# Side-chain replacements in a minibinder against a MoaD/ThiS family protein

The target was a MoaD/ThiS family protein from a Candidatus Lokiarchaeota archaeon, and the binder was a helical protein of 92 residues.

Target sequence: MVEVKVKLLNLYRIKIGKKYLIYEGETVRDIVRQFIADYKDIIKPEFIEDGLFIDKNLIFVNGRDIDYLDKFDTKLKDGDEIMMSWPLNIGLA

Starting binder sequence: SKEEYIKKAEALAEELKARLEKVGVAPDEALDLMYIANNMIEAVKSGKGTPERVKAYLAVFETMAKQDGITDPEIYELGEKIKKTAIEGVLQ

Computed backbone of the complex, before any changes:
């Protein structure tokens, strides 16, 4: 179990009123489930499926999109930084 | 070719890095900005990227740059050029 900083971007920073949060977990999944549980009142239900974020939510570990890692199974190390972004350009195609 | 778009995007990223340094962006802020911008190139290299994802990376980049107080227009123009190049590469 490791401690990680979740850096809040854009609307998450505004709505929560913090620059970052501190969570402990082993994987991105552990962190995302804690974040969703804490902030379900401000997260739009359409961003969530089966207790996790849908693909349109961007999540980065040390600046890399988890799509290029192991997605929600990406393992974390002490000092890792997660960025979470509100889906700013949903519907672009 | 896909490799040509990757090389072009990497050259633009080097210009972006140099411009961030020239305008005096703090090293830790510049590093984070470059990490996000490099996802646009990773979208091409990985074969997993989409135009929508590349556009989203630029949106995150621009949000971070604005929060860091960056007003230099060339930084935003370089981000846009990387986005356009990466989208073309993804569509190969």
């Amino acid at each position: 179990m490791v401690e990680v900083k979740v850096k809040l971007l854009n609307l998450y920073r505004i709505k929560i009123g913090k620059k970052y949060l501190i969570y402990e977990g082993e994987t991105v999944r552990d962190i995302v489930r804690q974040f969703i549980a804490d902030y379900k009142d401000i997260i739009k239900p359409e961003f969530i499926e089966d207790g996790l974020f849908i693909d349109k939510n961007l999540i980065f570990v040390n600046g890399r999109d988890i799509d290029y890692l192991d997605k929600f199974d990406t393992k974390l190390k002490d000092g890792d930084e997660i960025m979470m972004s509100w889906p700013l350009n949903i519907g672009l195609a | 070719s896909k490799e040509e778009y990757i090389k072009k995007a990497e050259a633009l990223a080097e210009e972006l890095k140099a411009r961030l340094e020239k305008v005096g962006v703090a090293p830790d802020e510049a590093l984070d900005l470059m990490y996000i911008a490099n996802n646009m190139i990773e979208a091409v290299k990985s074969g997993k990227g989409t135009p929508e994802r590349v556009k989203a990376y630029l949106a995150v980049f621009e949000t971070m740059a604005k929060q860091d107080g960056i007003t230099d227009p060339e930084i935003y123009e370089l981000g846009e050029k990387i986005k356009k190049t990466a989208i073309e590469g993804v569509l190969q």

The site combined a hydrophobic strand surface, including target Phe60 and Met83, with a polar loop bearing Arg64, Asp65, Asp67 and Tyr68. Target Lys7, Leu9, Asn10, Asp55 and Leu88 also met the binder, which presented its second and third helices.

All structures were modeled, and every effect on binding is a prediction, not a measurement. Each mutant was compared with its parent, the best design up to that point.

## Y57W

Binding was assessed for Y57W, in helix 3, and the mutant was predicted to bind far less strongly than the parent. Binder Tyr57 had packed against target Phe60, Asp65 and Tyr68, and hydrogen-bonded to Asp65 and Tyr68. Tryptophan kept the Phe60 and Asp65 interactions and reached target Leu58, but lost Tyr68 entirely. New contacts elsewhere did not compensate. The larger indole apparently could not reproduce the fit of the phenol ring, and tyrosine was retained.

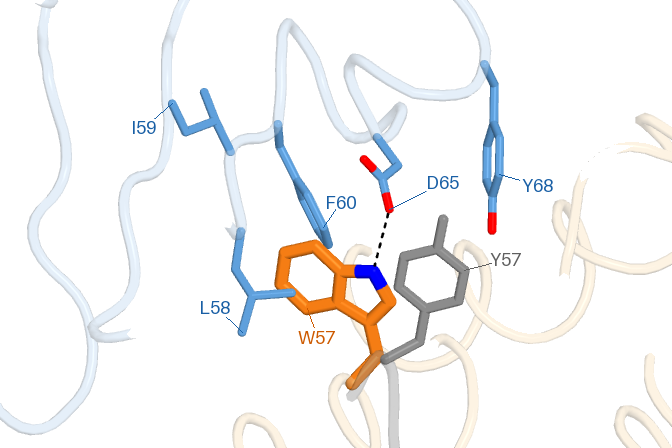
Y57W beside target Leu58, Phe60, Asp65 and Tyr68, with the old side chain in gray, the new one in orange and target residues in blue. Here and below, any dashes link polar atoms that lie close in one sampled model; the text counts only contacts that most of the models share.

## Y57R

The Y57R mutant was probably a much worse binder, according to the prediction. No reliable bound arrangement emerged, so its contacts could not be described. Arginine might in principle pair with target Asp65, but a flexible, charged chain was presumably a poor substitute for a ring lying against target Phe60 and Tyr68.

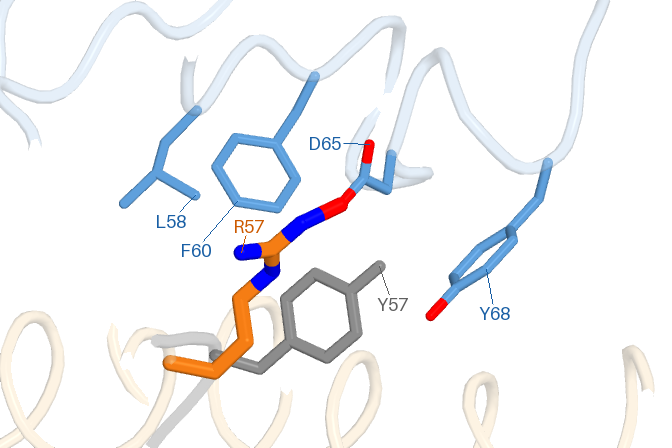
Y57R with target Leu58, Phe60, Asp65 and Tyr68.

## I36E

The binder was changed by I36E, in helix 2, and the predicted consequence was impaired binding. Both isoleucine and glutamate lay against target Phe60, and binder Tyr35 gained a contact with target Asn62. The likely cost was chemical: a carboxylate pressed against a hydrocarbon ring gives up water without gaining a polar partner.

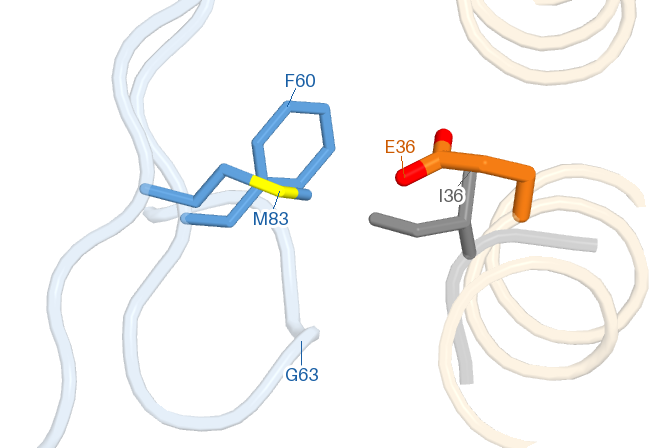
I36E near target Phe60, Gly63 and Met83.

## E42Q

When E42Q was assessed, the mutant was predicted to bind more strongly than the parent. Binder Glu42, in helix 2, had formed a salt bridge with target Arg64 and rested on target Tyr68. Glutamine kept only the Tyr68 contact, so the contacts alone did not explain the gain. Exposed salt bridges often contribute little, and a neutral amide may have better suited a loop that also carried target Asp65 and Asp67. This mutant became the parent.

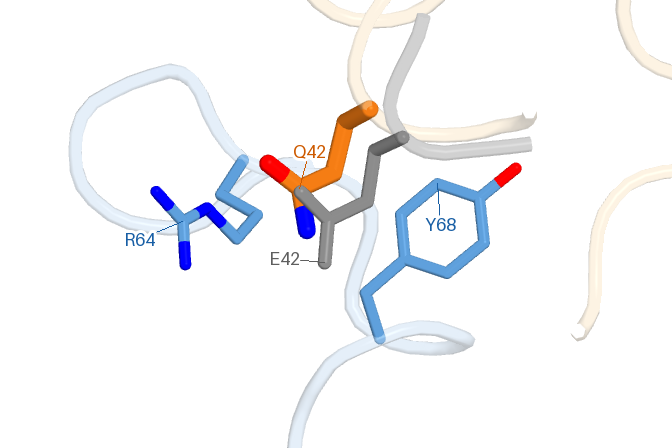
E42Q beside target Arg64 and Tyr68.

## R53S

The prediction marked R53S, in helix 3, as a probable loss of affinity. In the parent, binder Arg53 formed salt bridges with target Asp55, Asp65 and Asp67, and a hydrogen bond to the Asp55 backbone. Serine merely grazed target Tyr68. Although binder Asp32 gained packing against target Met83, the acidic cluster was left without its positive partner, which probably accounted for the decline.

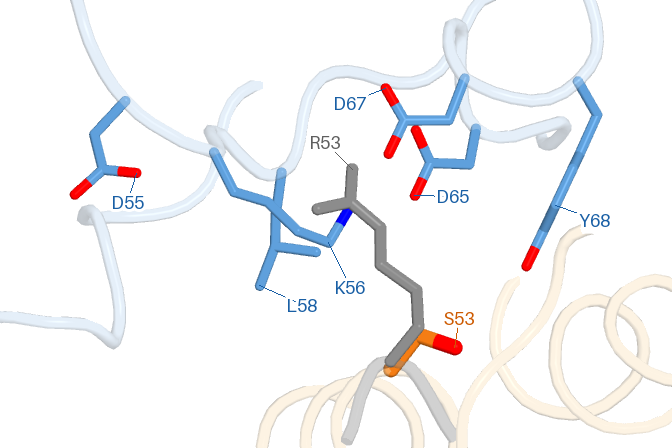
R53S among target Asp55, Asp65, Asp67 and Tyr68.

## R53N

Replacing the same arginine in R53N led to a large predicted impairment. Asparagine only brushed target Asp67 and Tyr68, preserving neither the salt bridges nor the backbone hydrogen bond, while binder Val60 picked up target Ser85. An amide can donate hydrogen bonds, but this one evidently lacked the reach and charge to stand in for arginine.

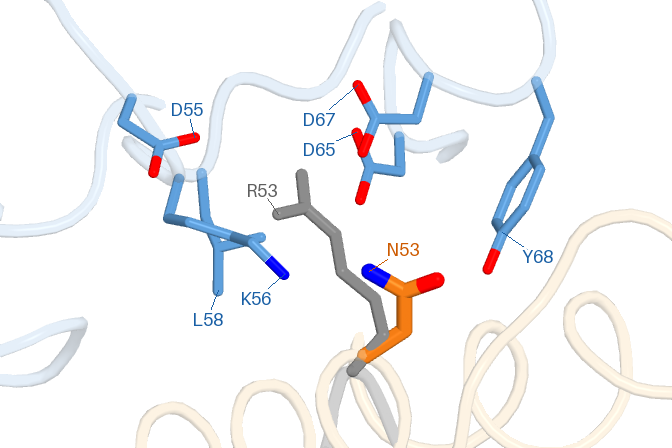
R53N with target Asp55, Asp65, Asp67 and Tyr68.

## A43E

The A43E mutant, altered in helix 2, was predicted to bind far less strongly than the parent. Alanine had scarcely met target Tyr68, whereas glutamate hydrogen-bonded to it. However, binder Tyr57 lost its own hydrogen bond to Tyr68, and binder Arg53 lost its links to target Asp55. Despite some added packing elsewhere, the new carboxylate seemed to have disrupted a more valuable polar network.

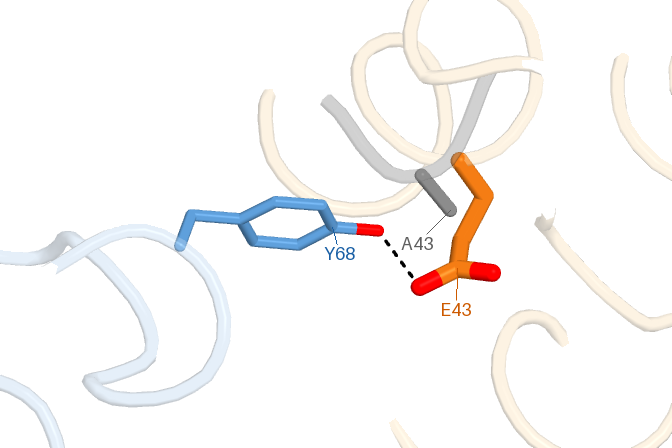
A43E next to target Tyr68.

## R53A

R53A was probably a worse binder than its parent in the computed comparison. Like serine, alanine gave up the interactions with target Asp55, Asp65 and Asp67 and made only glancing contact with target Tyr68. Binder Asp32 again settled against target Met83. Since alanine favors helices, the loss pointed to the missing guanidinium group more than to a weakened helix.

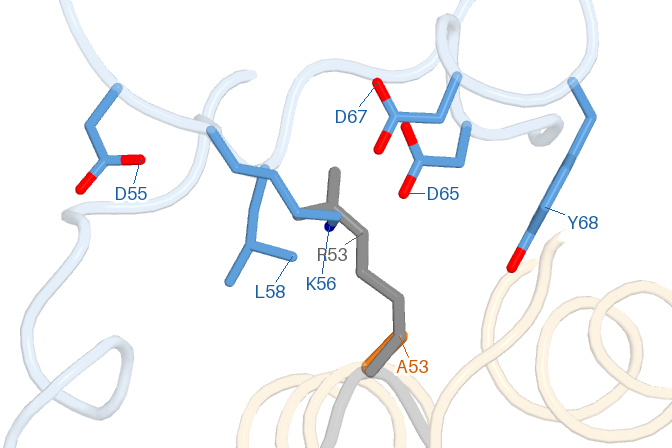
R53A near target Asp55, Asp65, Asp67 and Tyr68.

## Q42R

The replacement Q42R was made next, and its predicted effect was to weaken binding. Arginine preserved glutamine's packing on target Tyr68 and added contact with target Arg64, while binder Asp32 gained target Met83. It also brought positive charge close to Arg64, and repulsion plausibly outweighed the extra packing. Neutral glutamine, favored over either charge, stayed.

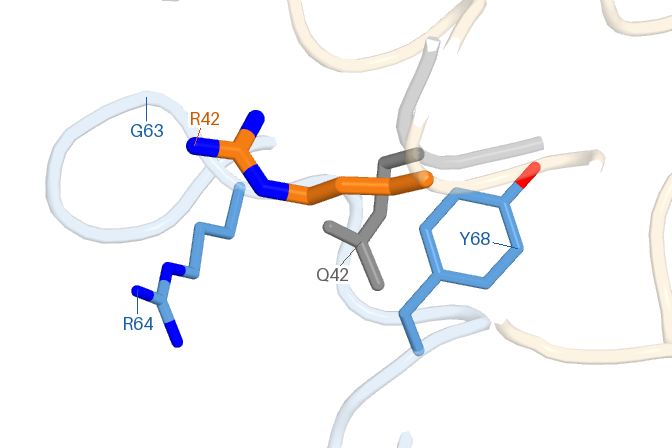
Q42R beside target Gly63, Arg64 and Tyr68.

## Y57F

On assessment of Y57F, the mutant was predicted to bind far more weakly than the parent. Binder Tyr57 had packed against target Leu58, Phe60, Asp65 and Tyr68, but with phenylalanine the complex could not be modeled with confidence. Only the hydroxyl had been removed, which suggested that its hydrogen bonds to target Asp65 and Tyr68 were central to positioning the binder.

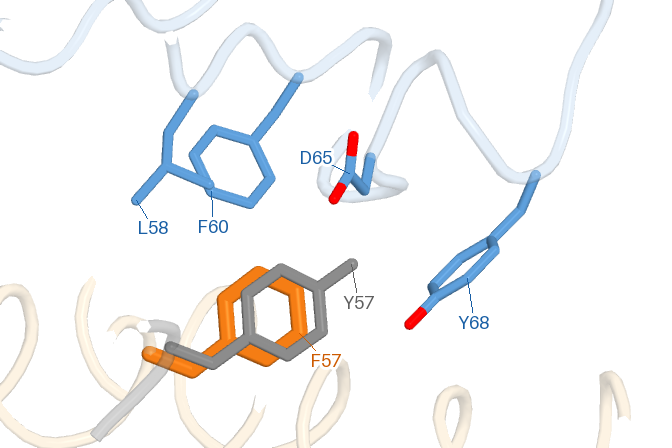
Y57F among target Leu58, Phe60, Asp65 and Tyr68.

## Q67E

The prediction identified Q67E, in helix 3, as probably a better binder. Glutamine had packed against target Asn10 and hydrogen-bonded to its backbone. Glutamate exchanged these contacts for a salt bridge with Arg13, on a target helix. Because the two side chains are nearly the same shape, the gain most likely came from complementary charge. The replacement was carried forward alongside E42Q.

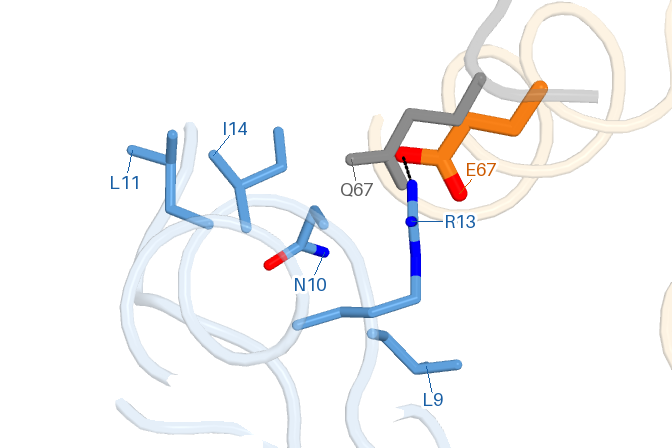
Q67E near target Leu9, Asn10, Arg13 and Ile14.

## A59L

Introducing A59L into helix 3 enhanced predicted binding. Alanine had touched target Leu88, and leucine extended the contact to Asn89 in the same loop. Elsewhere, binder Tyr35 gained packing on target Asn62 and Met83, and binder Arg53 packed on target Asp67 but lost its salt bridge to Asp55. Binder Thr63 also left target Asn10. Fuller hydrophobic coverage of the loop was a reasonable explanation, although these shifts may have contributed. This mutant became the parent.

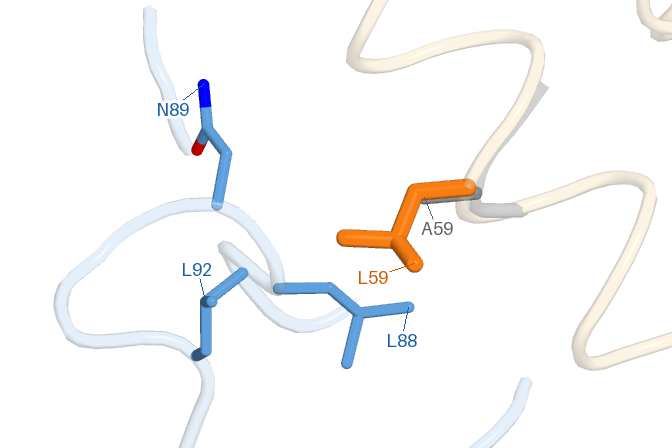
A59L against target Leu88, Asn89 and Leu92.

## D32V

With D32V, in helix 2, the binder was expected to hold the target far less strongly than the parent did. Binder Asp32 had formed a salt bridge with target Lys7, despite lying near the like charge of target Glu81. Valine removed that repulsion and packed on target Met83, but could not pair with the lysine. The salt bridge appeared to be worth more, although valine's modest helix propensity may also have mattered.

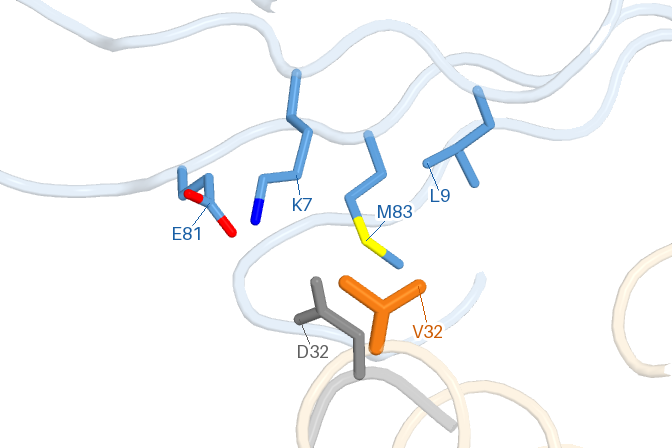
D32V with target Lys7, Leu9, Glu81 and Met83.

## R53T

R53T was probably a far poorer binder, as modeled. Threonine made no persistent contact with the target, forfeiting the salt bridges to Asp65 and Asp67 and the hydrogen bond to the Asp55 backbone. Binder Tyr35 and Lys48 lost target Met83 and Tyr68, respectively, while binder Glu52 gained target Ile90. All the short, neutral replacements of Arg53 had thus fallen behind, though the contacts did not clearly explain why threonine and asparagine cost more than serine and alanine.

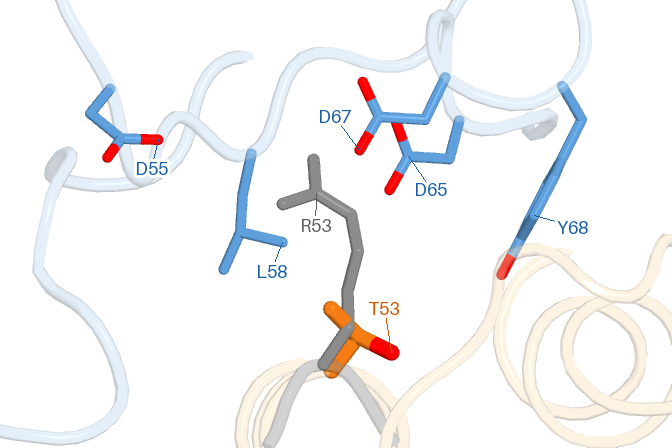
R53T near target Asp55, Leu58, Asp65 and Asp67.

## N39A

The binder was changed by N39A, in helix 2, and a large impairment of binding was predicted. Asparagine had lain against target Phe60 while hydrogen-bonding to the backbone of target Gly63 and Asp65. Alanine made only marginal contact with target Phe60, Gly63 and Tyr68. Binder Ala43 took up packing on Tyr68 as binder Gln42 lost it, and binder Leu59 left target Asn89. The amide had apparently fastened the helix to the target loop in a way that a methyl group could not.

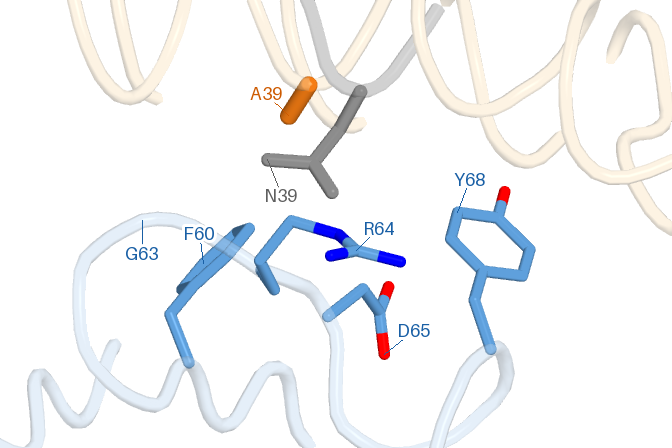
N39A beside target Phe60, Gly63, Asp65 and Tyr68.

## N39G

The N39G mutant was assessed and predicted to bind far less strongly than the parent. No dependable model of the complex was obtained. Glycine, like alanine, had no side-chain amide to offer the target backbone, and its flexibility may also have destabilized helix 2.

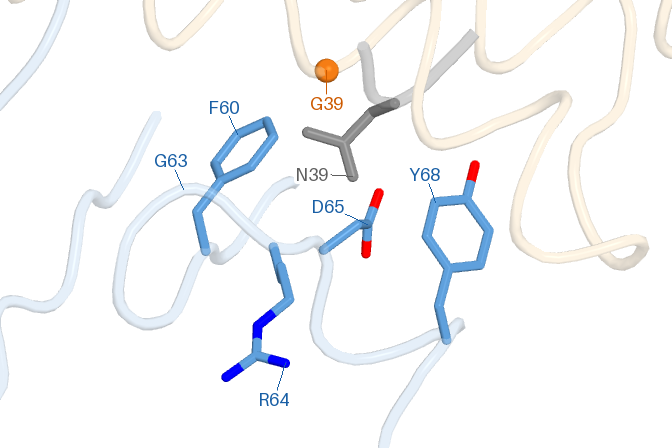
N39G with target Phe60, Gly63, Arg64 and Asp65.

## M64F

By prediction, M64F in helix 3 was probably a much weaker binder. Methionine and phenylalanine both packed on target Leu9, but other contacts changed. Binder Tyr35, Ile36 and Arg53 lost packing on target Met83, Phe60 and Asp67, respectively. Binder Gln42 gained a hydrogen bond to target Arg64, and binder Ala56 met target Ile90. The rigid ring may have shifted the binder where flexible methionine had adapted to the surface.

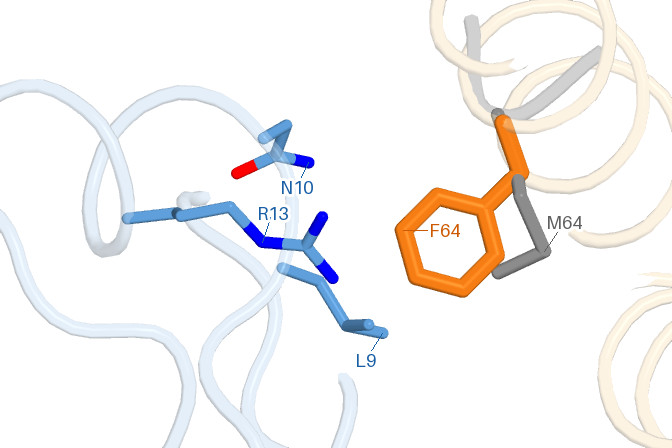
M64F near target Leu9, Asn10 and Arg13.

## L59F

The replacement L59F resulted in a large predicted loss of affinity. Phenylalanine kept target Leu88 but lost Asn89. Binder Tyr35, Arg53 and Tyr57 also lost packing on target Met83, Asp67 and Leu58, respectively, although binder Asp32 and Thr63 gained contacts. With leucine favored over both alanine and phenylalanine, this position seemed to reward a particular size and shape more than bulk.

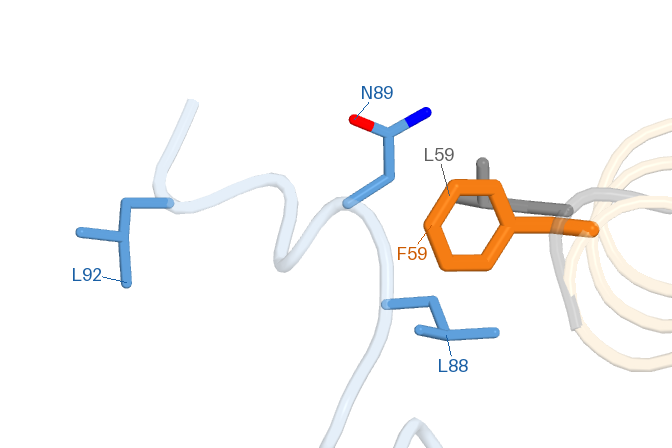
L59F against target Leu88, Asn89 and Leu92.

## The final design and the preferences of the target

The best design carried E42Q, Q67E and A59L. It was predicted to bind far more strongly than the starting design, with a confidently modeled interface.

Final binder sequence: SKEEYIKKAEALAEELKARLEKVGVAPDEALDLMYIANNMIQAVKSGKGTPERVKAYLLVFETMAKEDGITDPEIYELGEKIKKTAIEGVLQ

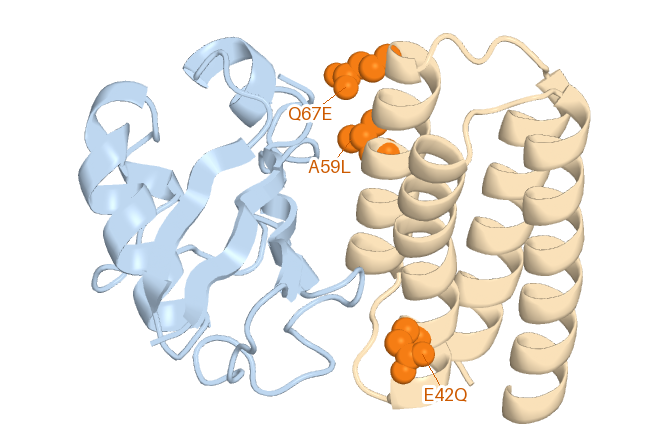
The final complex, with the target in pale blue, the binder in pale orange and the side chains that differ from the start as orange spheres.

The predictions favored a precise polar core. Binder position 57 called for tyrosine, with a ring to cover target Phe60 and a hydroxyl to engage target Asp65 and Tyr68. Binder Asn39 supplied an amide for the loop backbone, and binder Arg53 a long cation for the target's aspartates. Around this core, the models preferred acids at binder positions 32 and 67, facing target Lys7 and Arg13, and neutral glutamine at binder position 42.

Hydrophobic contacts were best made by nonaromatic side chains of moderate size at the positions tested: binder Ile36 on target Phe60, Leu59 on target Leu88 and Asn89, and Met64 on target Leu9. The predictions argued against phenylalanine at binder positions 59 and 64, glutamate at 36 and 43, either charge at 42, and shortening the side chains at 39 and 53. A new contact was generally not worth the loss of the polar network around target Asp65 and Tyr68.